Binder mutations against a BspA family leucine-rich repeat surface protein

Target sequence: MFYYARSFNQDISAWNVSAVITMSHMFTSARSFNQDIGAWDTSAVTCMTYMFAHAFNQDIGSWDVSAVTIMRAMFFSATCFSHTLCSDAWRDSKSNADQTSMWGHGMFTDTNGGGIC

Starting binder: QPRELSERIARANDIIARYLGGRGDQVEAVRSMSAITALLEENPNPTSEEIAKLLPPDTPPEVIEAIRRQ

The two are predicted to dock like this:
Amino acid sequence: MFYYARSFNQDISAWNVSAVITMSHMFTSARSFNQDIGAWDTSAVTCMTYMFAHAFNQDIGSWDVSAVTIMRAMFFSATCFSHTLCSDAWRDSKSNADQTSMWGHGMFTDTNGGGIC
Amino acid sequence: QPRELSERIARANDIIARYLGGRGDQVEAVRSMSAITALLEENPNPTSEEIAKLLPPDTPPEVIEAIRRQ
């Protein structure tokens, strides 16, 4: 019963993720997930491959992404994502992390104005 | 069916988040959700053994079966 009535959109904002090394695929295809996880301590994370493919529109501009080396396809087809990520850590990620297909295929981004400054 | 697979992954991850997050194993919850999502994208009909490998070894069989039958 519970399992058929629920898509994943649990409020996990208070989770302690400070020891997490990879978040790859964590929310891939999570089309209902849209909780504000901006307060997560991501400072130990090194890989965010596919993390928000196909969904998600919350402001993660405060995340410390300075240890992340792989952001491949992180926002692929995230057609509702509209936040501009402008911290120094986000700006530096353009040089420091693999961002292949991060925003979609080809010369056009898939997002709704979201991206890195 | 991409939408049906996405909904199944979401229900599986809801179970994982409730079980592991509910017992305070939040780092394990993140790791297991990441691994189960990747598994189901590659193999939408895994065996219970394939699922069990991606969860803590003390995970009850009823939780494994609940994940599988989504």

All structures and effects described here are a structural model's predictions, unverified by experiment.

Variant 1. What is your best estimate: does Val30Phe + Ala38Ser strengthen, weaken or preserve binding? Result: It weakens it greatly, by this estimate. In the starting binder's second helix, Val30 nestles against the target's Trp15, Val20 and Met26, while Ala38 rests on its His25. The variant has no reliable placement on the target. A phenyl ring may overfill valine's hydrophobic niche, but neither mutation is tested alone.

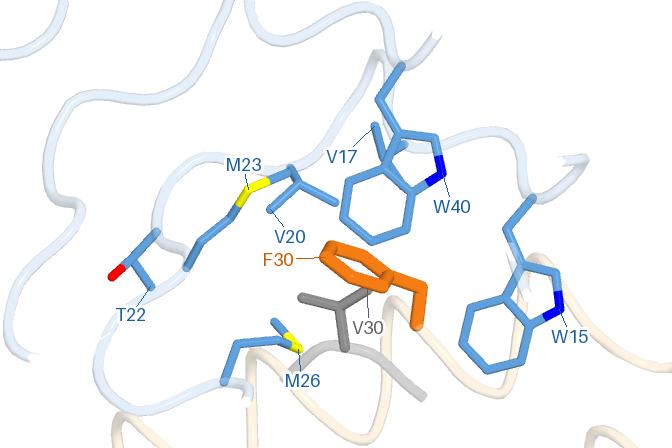
Val30Phe near the target's Trp15, Val20 and Met26, with the old side chain gray, the new one orange and target residues blue. These views use one predicted model apiece and draw its polar contacts as dashes; the text counts only contacts that most of the models share.

Variant 2. Is Gln26Ala a gain, a loss or a wash? Result: A large predicted loss. Gln26, in the binder's second helix, lies against the target's Trp15 and hydrogen-bonds to the backbone of its Asn16. Alanine's methyl group cannot make that bond and offers little surface for packing, which may explain why the model no longer settles on a bound arrangement.

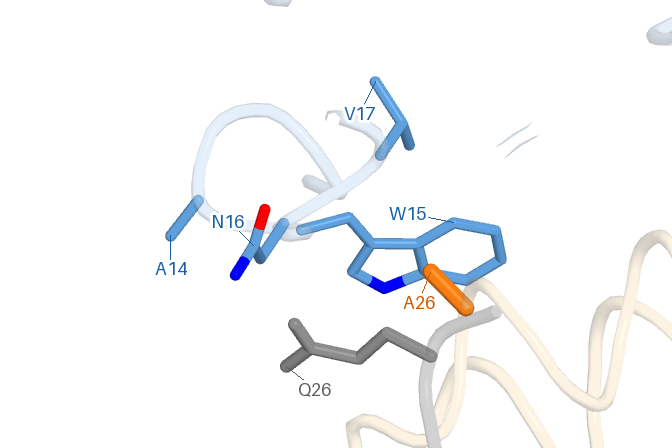
Gln26Ala beside the target's Trp15 and Asn16.

Variant 3. What happens to binding when the binder carries Arg3Pro? Result: It probably stays about level. Arg3, early in the first helix, has no consistent contact with the target, and proline only grazes the target's Arg31. Hydrogen bonds appear between the binder's Asp14 and the target's Gln10, without evident benefit. Proline is often tolerated near the start of a helix, as it seems to be here. The starting binder remains the best design so far.

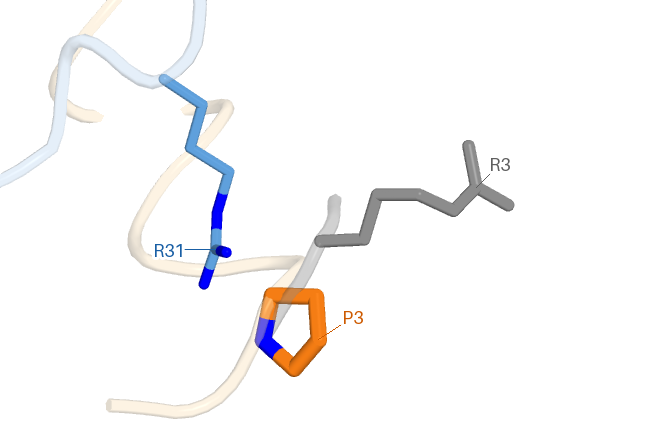
Arg3Pro with the target's Arg31.

Variant 4. Would the Arg11Leu variant lose grip on the target? Result: Yes, its grip is predicted to loosen. Both arginine and leucine at this first-helix position lean on the target's Arg6, and the binder's Asp14 again picks up hydrogen bonds to the target's Gln10. The contacts do not explain the decline, though a hydrophobic side chain may suit this polar neighborhood poorly.

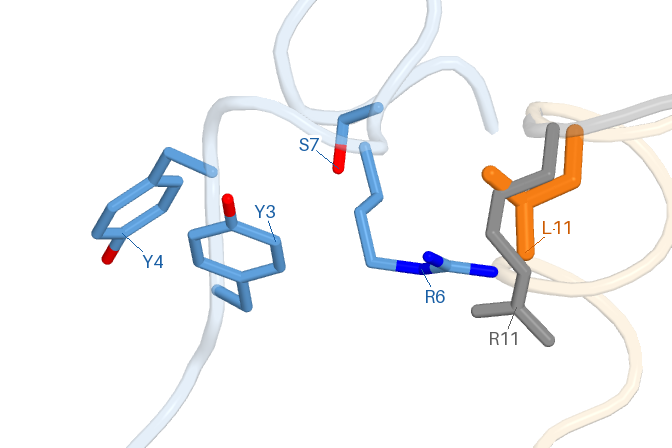
Arg11Leu near the target's Tyr3, Tyr4 and Arg6.

Variant 5. How would you describe the impact of Gln26Tyr on binding? Result: Negative, most likely. Tyrosine keeps the contact with the target's Trp15 and rests on its Asn16, but glutamine's hydrogen bond to the Asn16 backbone is gone. The binder's Asp14 bonds to the target's Gln10 here too. Together with the alanine result, this suggests that position 26 needs a well-placed polar group as well as packing.

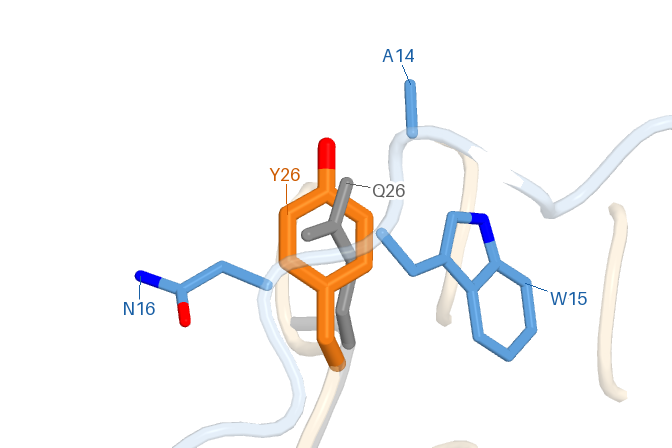
Gln26Tyr beside the target's Ala14, Trp15 and Asn16.

Variant 6. Would you estimate that Arg11Gln strengthens, weakens or preserves binding? Result: It roughly preserves it, by this estimate. The binder's Arg11 lies against the target's Arg6, whereas glutamine only brushes Tyr4, Ala5 and Arg6. Neither the positive charge nor the close contact seems essential, and since leucine fares worse, polarity may matter more. The starting binder is retained.

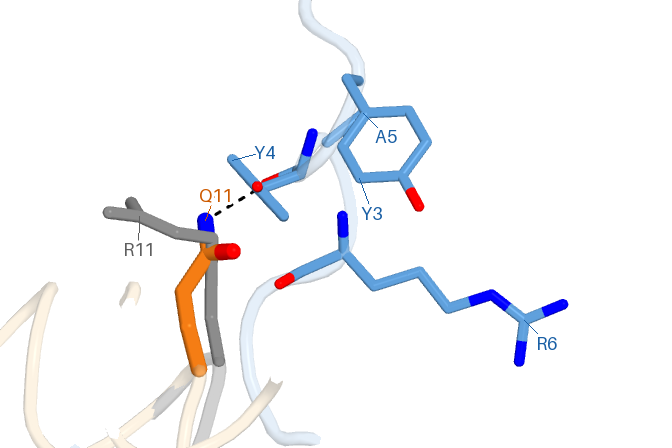
Arg11Gln near the target's Tyr4, Ala5 and Arg6.

Variant 7. A quick check on Arg18Glu: gain, loss or wash? Result: A heavy loss, as modelled. Arg18, in the binder's first helix, sits close to the target's Arg6, so reversing its charge could in principle turn repulsion into attraction. Yet the variant finds no dependable position on the target. The original contacts do not account for this, and a pair of like charges is evidently not always an easy thing to improve.

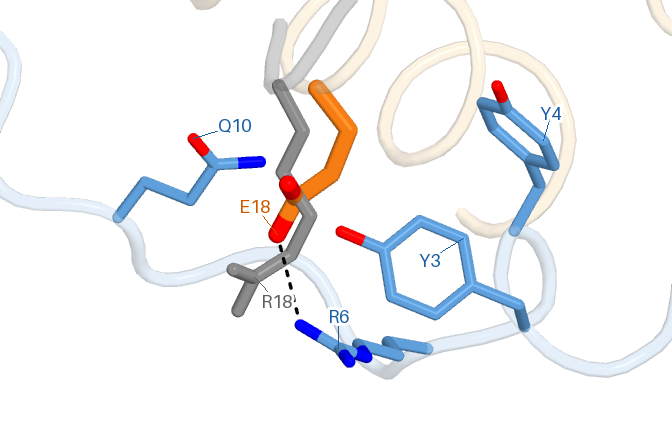
Arg18Glu near the target's Arg6 and Gln10.

Variant 8. How does binding respond to Ala10Asp? Result: It probably improves. Ala10, in the binder's first helix, scarcely reaches the target's Phe8. Aspartate fits against the target's Ser7, Phe8 and Ser29 and hydrogen-bonds to the Phe8 backbone. The binder's Ile9 also meets Ser29, and its Asp14 bonds to the target's Gln10. Those Asp14 bonds also occur in variants that bring no gain, so the likelier cause is a short carboxylate finding an available backbone NH in a target loop. This becomes the best design so far.

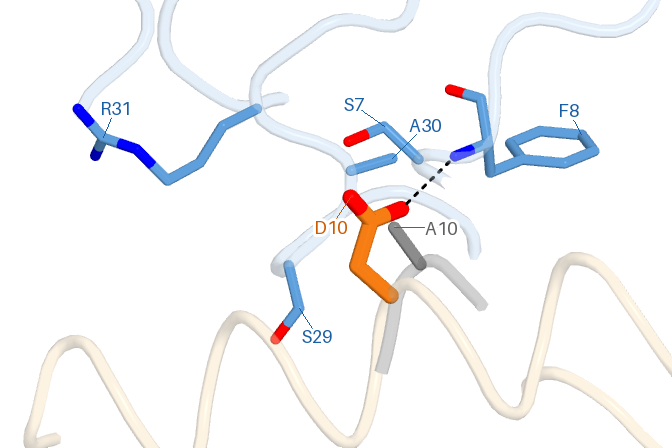
Ala10Asp among the target's Ser7, Phe8 and Ser29.

Variant 9. With Gln26His added, would the binder lose grip on the target? Result: No, its grip is expected to tighten. Like glutamine, histidine lies against the target's Trp15 and hydrogen-bonds to the backbone of Asn16. The contacts are the same, so they alone do not explain the gain. A compact, flat ring may fit tryptophan better while holding a nitrogen in place for the bond. The best design so far now carries Ala10Asp + Gln26His.

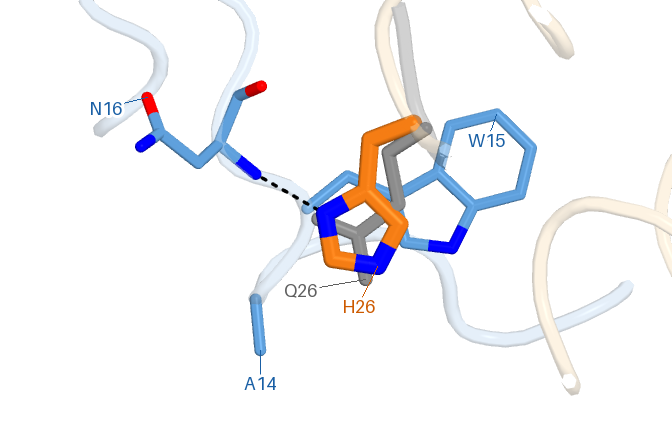
Gln26His beside the target's Trp15 and Asn16.

Variant 10. What impact does Ala17Phe + Ser34Asp have on binding? Result: Strongly negative, most likely. In the best design so far, Ala17 of the first helix tucks against the target's Phe8 and Trp15, and Ser34 of the second hydrogen-bonds to the backbone of the target's Ser24. The variant yields no trustworthy complex. Phenylalanine could crowd the aromatic rings, or aspartate could spoil the bond because it lacks serine's hydroxyl donor. The two effects cannot be separated.

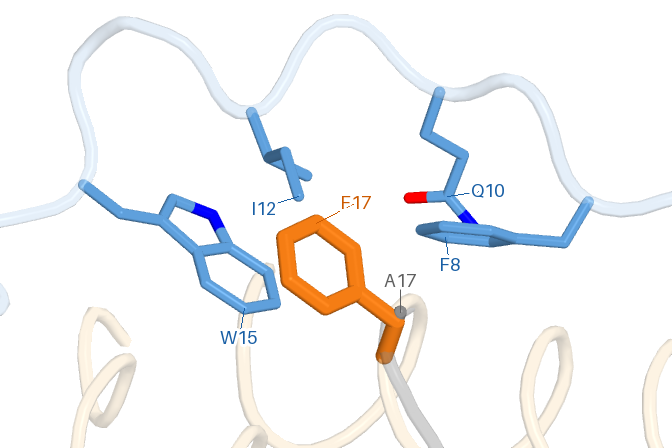
Ala17Phe, overlaid on the earlier design's pose, near the target's Phe8 and Trp15.

Variant 11. By your best estimate, does Thr37Ser + Ala38Lys strengthen, weaken or preserve binding? Result: It strengthens it, by this estimate. In the binder's second helix, Thr37 rests on the target's His25, while Ala38 by now has no consistent contact. Ser37 keeps the His25 contact and adds a hydrogen bond to its backbone. Lys38 lies along His25 and bonds to the target's Ser24. The binder's Ser34 gains a further bond to Ser24 and its Asp10 one to the target's Ser7, although its Asp14 loses a salt bridge with the target's Arg6. The richer polar network plausibly outweighs that loss, but neither mutation can be credited alone. Both join the best design so far.

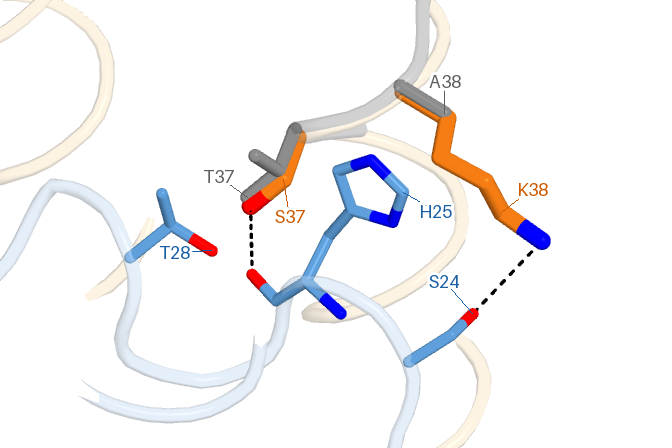
Thr37Ser + Ala38Lys beside the target's Ser24 and His25.

Variant 12. Does Arg11Val + Asn13Phe come out as a gain, a loss or a wash? Result: A predicted loss. In the binder's first helix, Arg11 now rests on the target's Ala5, and valine gives up that contact. Asn13 only skims the target's Phe8 and Met26, whereas phenylalanine presses against both, plus Phe27 and Ala30. Meanwhile the binder's Asp10 shifts toward the target's Arg6 and Phe8, losing its Ser7 hydrogen bond and Ser29 contact. The binder's Arg3 also parts from the similarly charged target Arg31. The extra hydrophobic contact may come at the expense of Asp10's fit, though either mutation could be responsible.

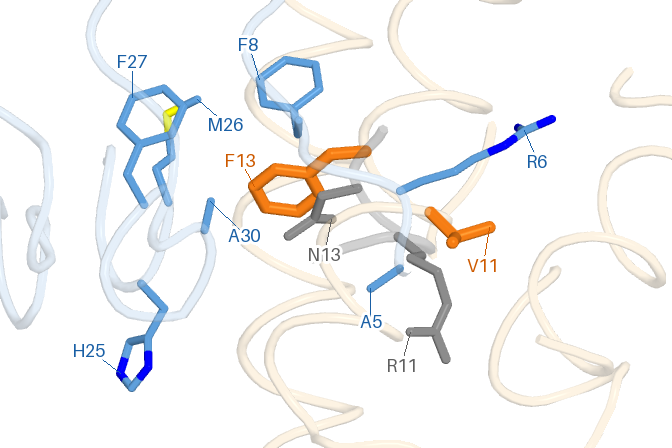
Arg11Val + Asn13Phe near the target's Ala5, Phe8, Met26, Phe27 and Ala30.

Variant 13. What becomes of binding when the binder carries Ser37Gln? Result: It probably deteriorates. Glutamine still touches the target's His25 but lacks serine's hydrogen bond to its backbone. Two nearby bonds also go, one from the binder's Ser34 to the target's Ser24 and one from the binder's Glu41 to His25. The binder's Glu62 gains packing and a backbone bond with the target's Met1, and its Arg3 moves away from the target's Arg31, apparently without making up the difference. The longer side chain may keep the second helix from seating closely.

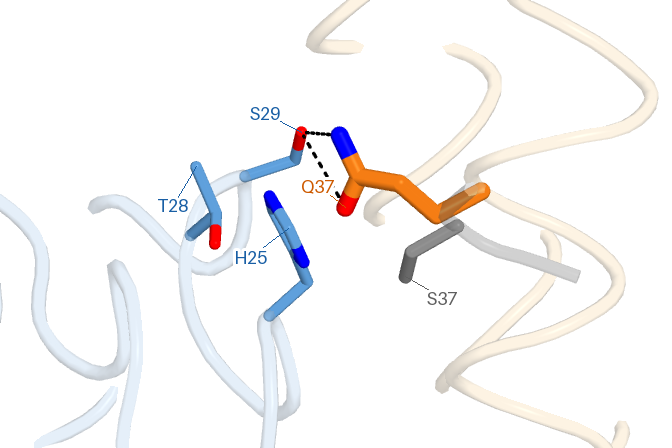
Ser37Gln near the target's His25, Thr28 and Ser29.

Variant 14. If the Gly21Met variant were made, would it lose grip on the target? Result: Yes, its predicted grip loosens sharply. Gly21, in the binder's first helix, makes only glancing contact with the target's Trp15. With methionine there, the model cannot place the binder with any certainty. There may be no room for a long side chain, or the binder's backbone may depend on glycine's flexibility.

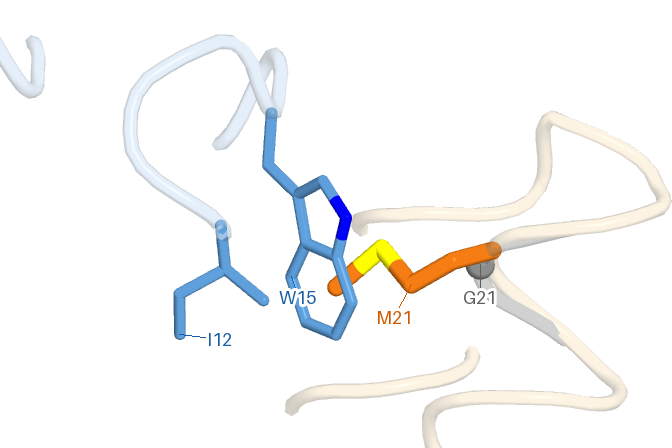
Gly21Met, overlaid on the earlier design's pose, near the target's Ile12 and Trp15.

Variant 15. How would you rate the effect of His26Trp on binding? Result: Very negative, most likely. The binder's His26 combines packing on the target's Trp15 with a bond to the Asn16 backbone, and no convincing bound arrangement survives its replacement. Tryptophan also has a ring NH, but its larger frame probably cannot fit with that group in position. This agrees with tyrosine's poor showing: aromatic character alone does not seem to be enough.

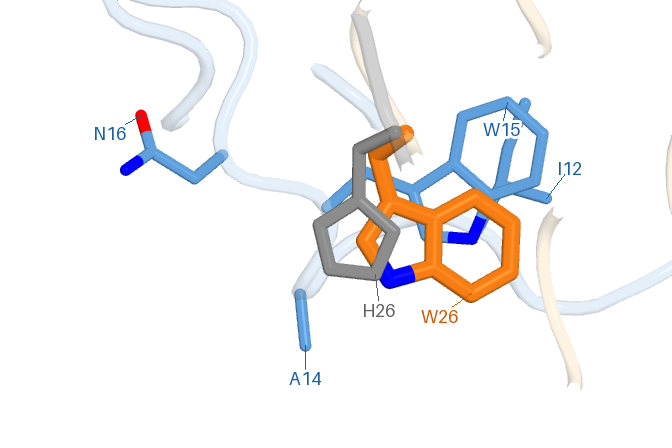
His26Trp, overlaid on the earlier design's pose, beside the target's Trp15 and Asn16.

Variant 16. Do you estimate that Asp10Met strengthens, weakens or preserves binding? Result: It weakens it severely, by this estimate. Methionine lies against the target's Phe8, Ser29 and Ala30 but loses aspartate's hydrogen bonds to Ser7 and the Phe8 backbone. The binder's Ile9 also leaves Ser29, although its Ser6 gains a bond to that target residue. Since aspartate outperforms both alanine and methionine, this site appears to reward a short hydrogen-bond acceptor more than hydrophobic bulk.

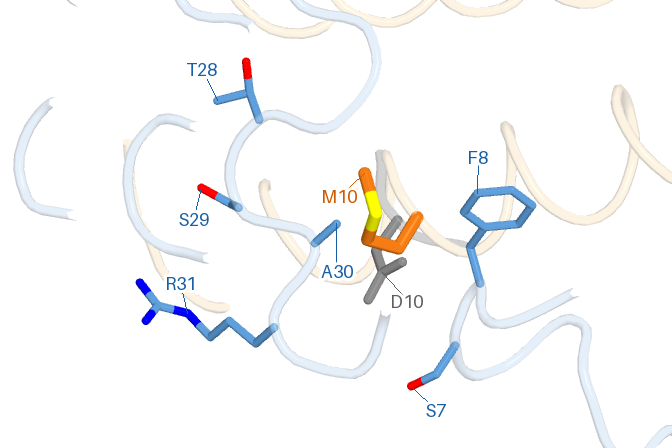
Asp10Met among the target's Ser7, Phe8, Ser29 and Ala30.

The best design overall is variant 11, which carries Ala10Asp + Gln26His + Thr37Ser + Ala38Lys. It is predicted to bind far better than the starting binder, with a confidently modelled interface.

Final binder: QPRELSERIDRANDIIARYLGGRGDHVEAVRSMSAISKLLEENPNPTSEEIAKLLPPDTPPEVIEAIRRQ

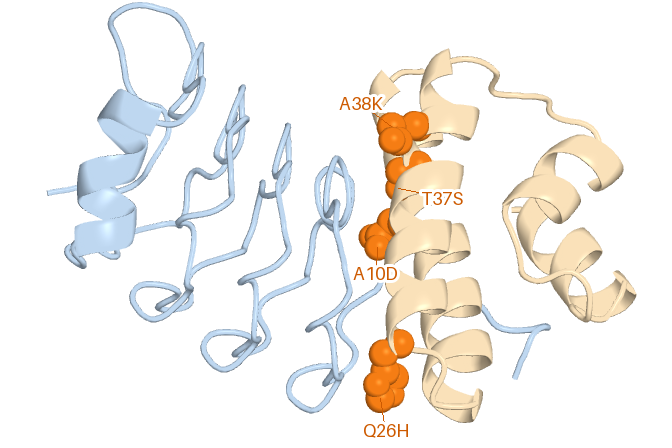
The whole final complex, with the target pale blue, the binder pale orange and side chains that differ from the start as orange spheres.

The predictions favor two binder helices laid across the target's loops, with small or medium hydrophobic side chains at the center. The binder's Ala17, Ala29, Val30 and Met33 together cover the target's Phe8, Trp15, Val20 and Met26. Variants with phenylalanine at binder position 13, 17 or 30 all fare worse, although each carries a second mutation.

Around that center, the predictions favor polar groups of the right length, often bonded to the target's backbone. Binder position 10 does best with aspartate, which engages the target's Ser7 and Phe8, while the binder's Asp14 bonds to the target's Arg6 and Gln10. Position 26 does best with histidine, followed by glutamine, both of which touch the target's Trp15 and bond to its Asn16. The target's Ser24 and His25 are well served by the binder's serines at 34 and 37, lysine at 38 and glutamate at 41.

Binder position 3 tolerates proline, and position 11 tolerates glutamine better than leucine. The predictions argue against methionine at 10 or 21, glutamate at 18, glutamine at 37, and alanine, tyrosine or tryptophan at 26. Above all, they disfavor trading a well-placed hydrogen bond for extra bulk.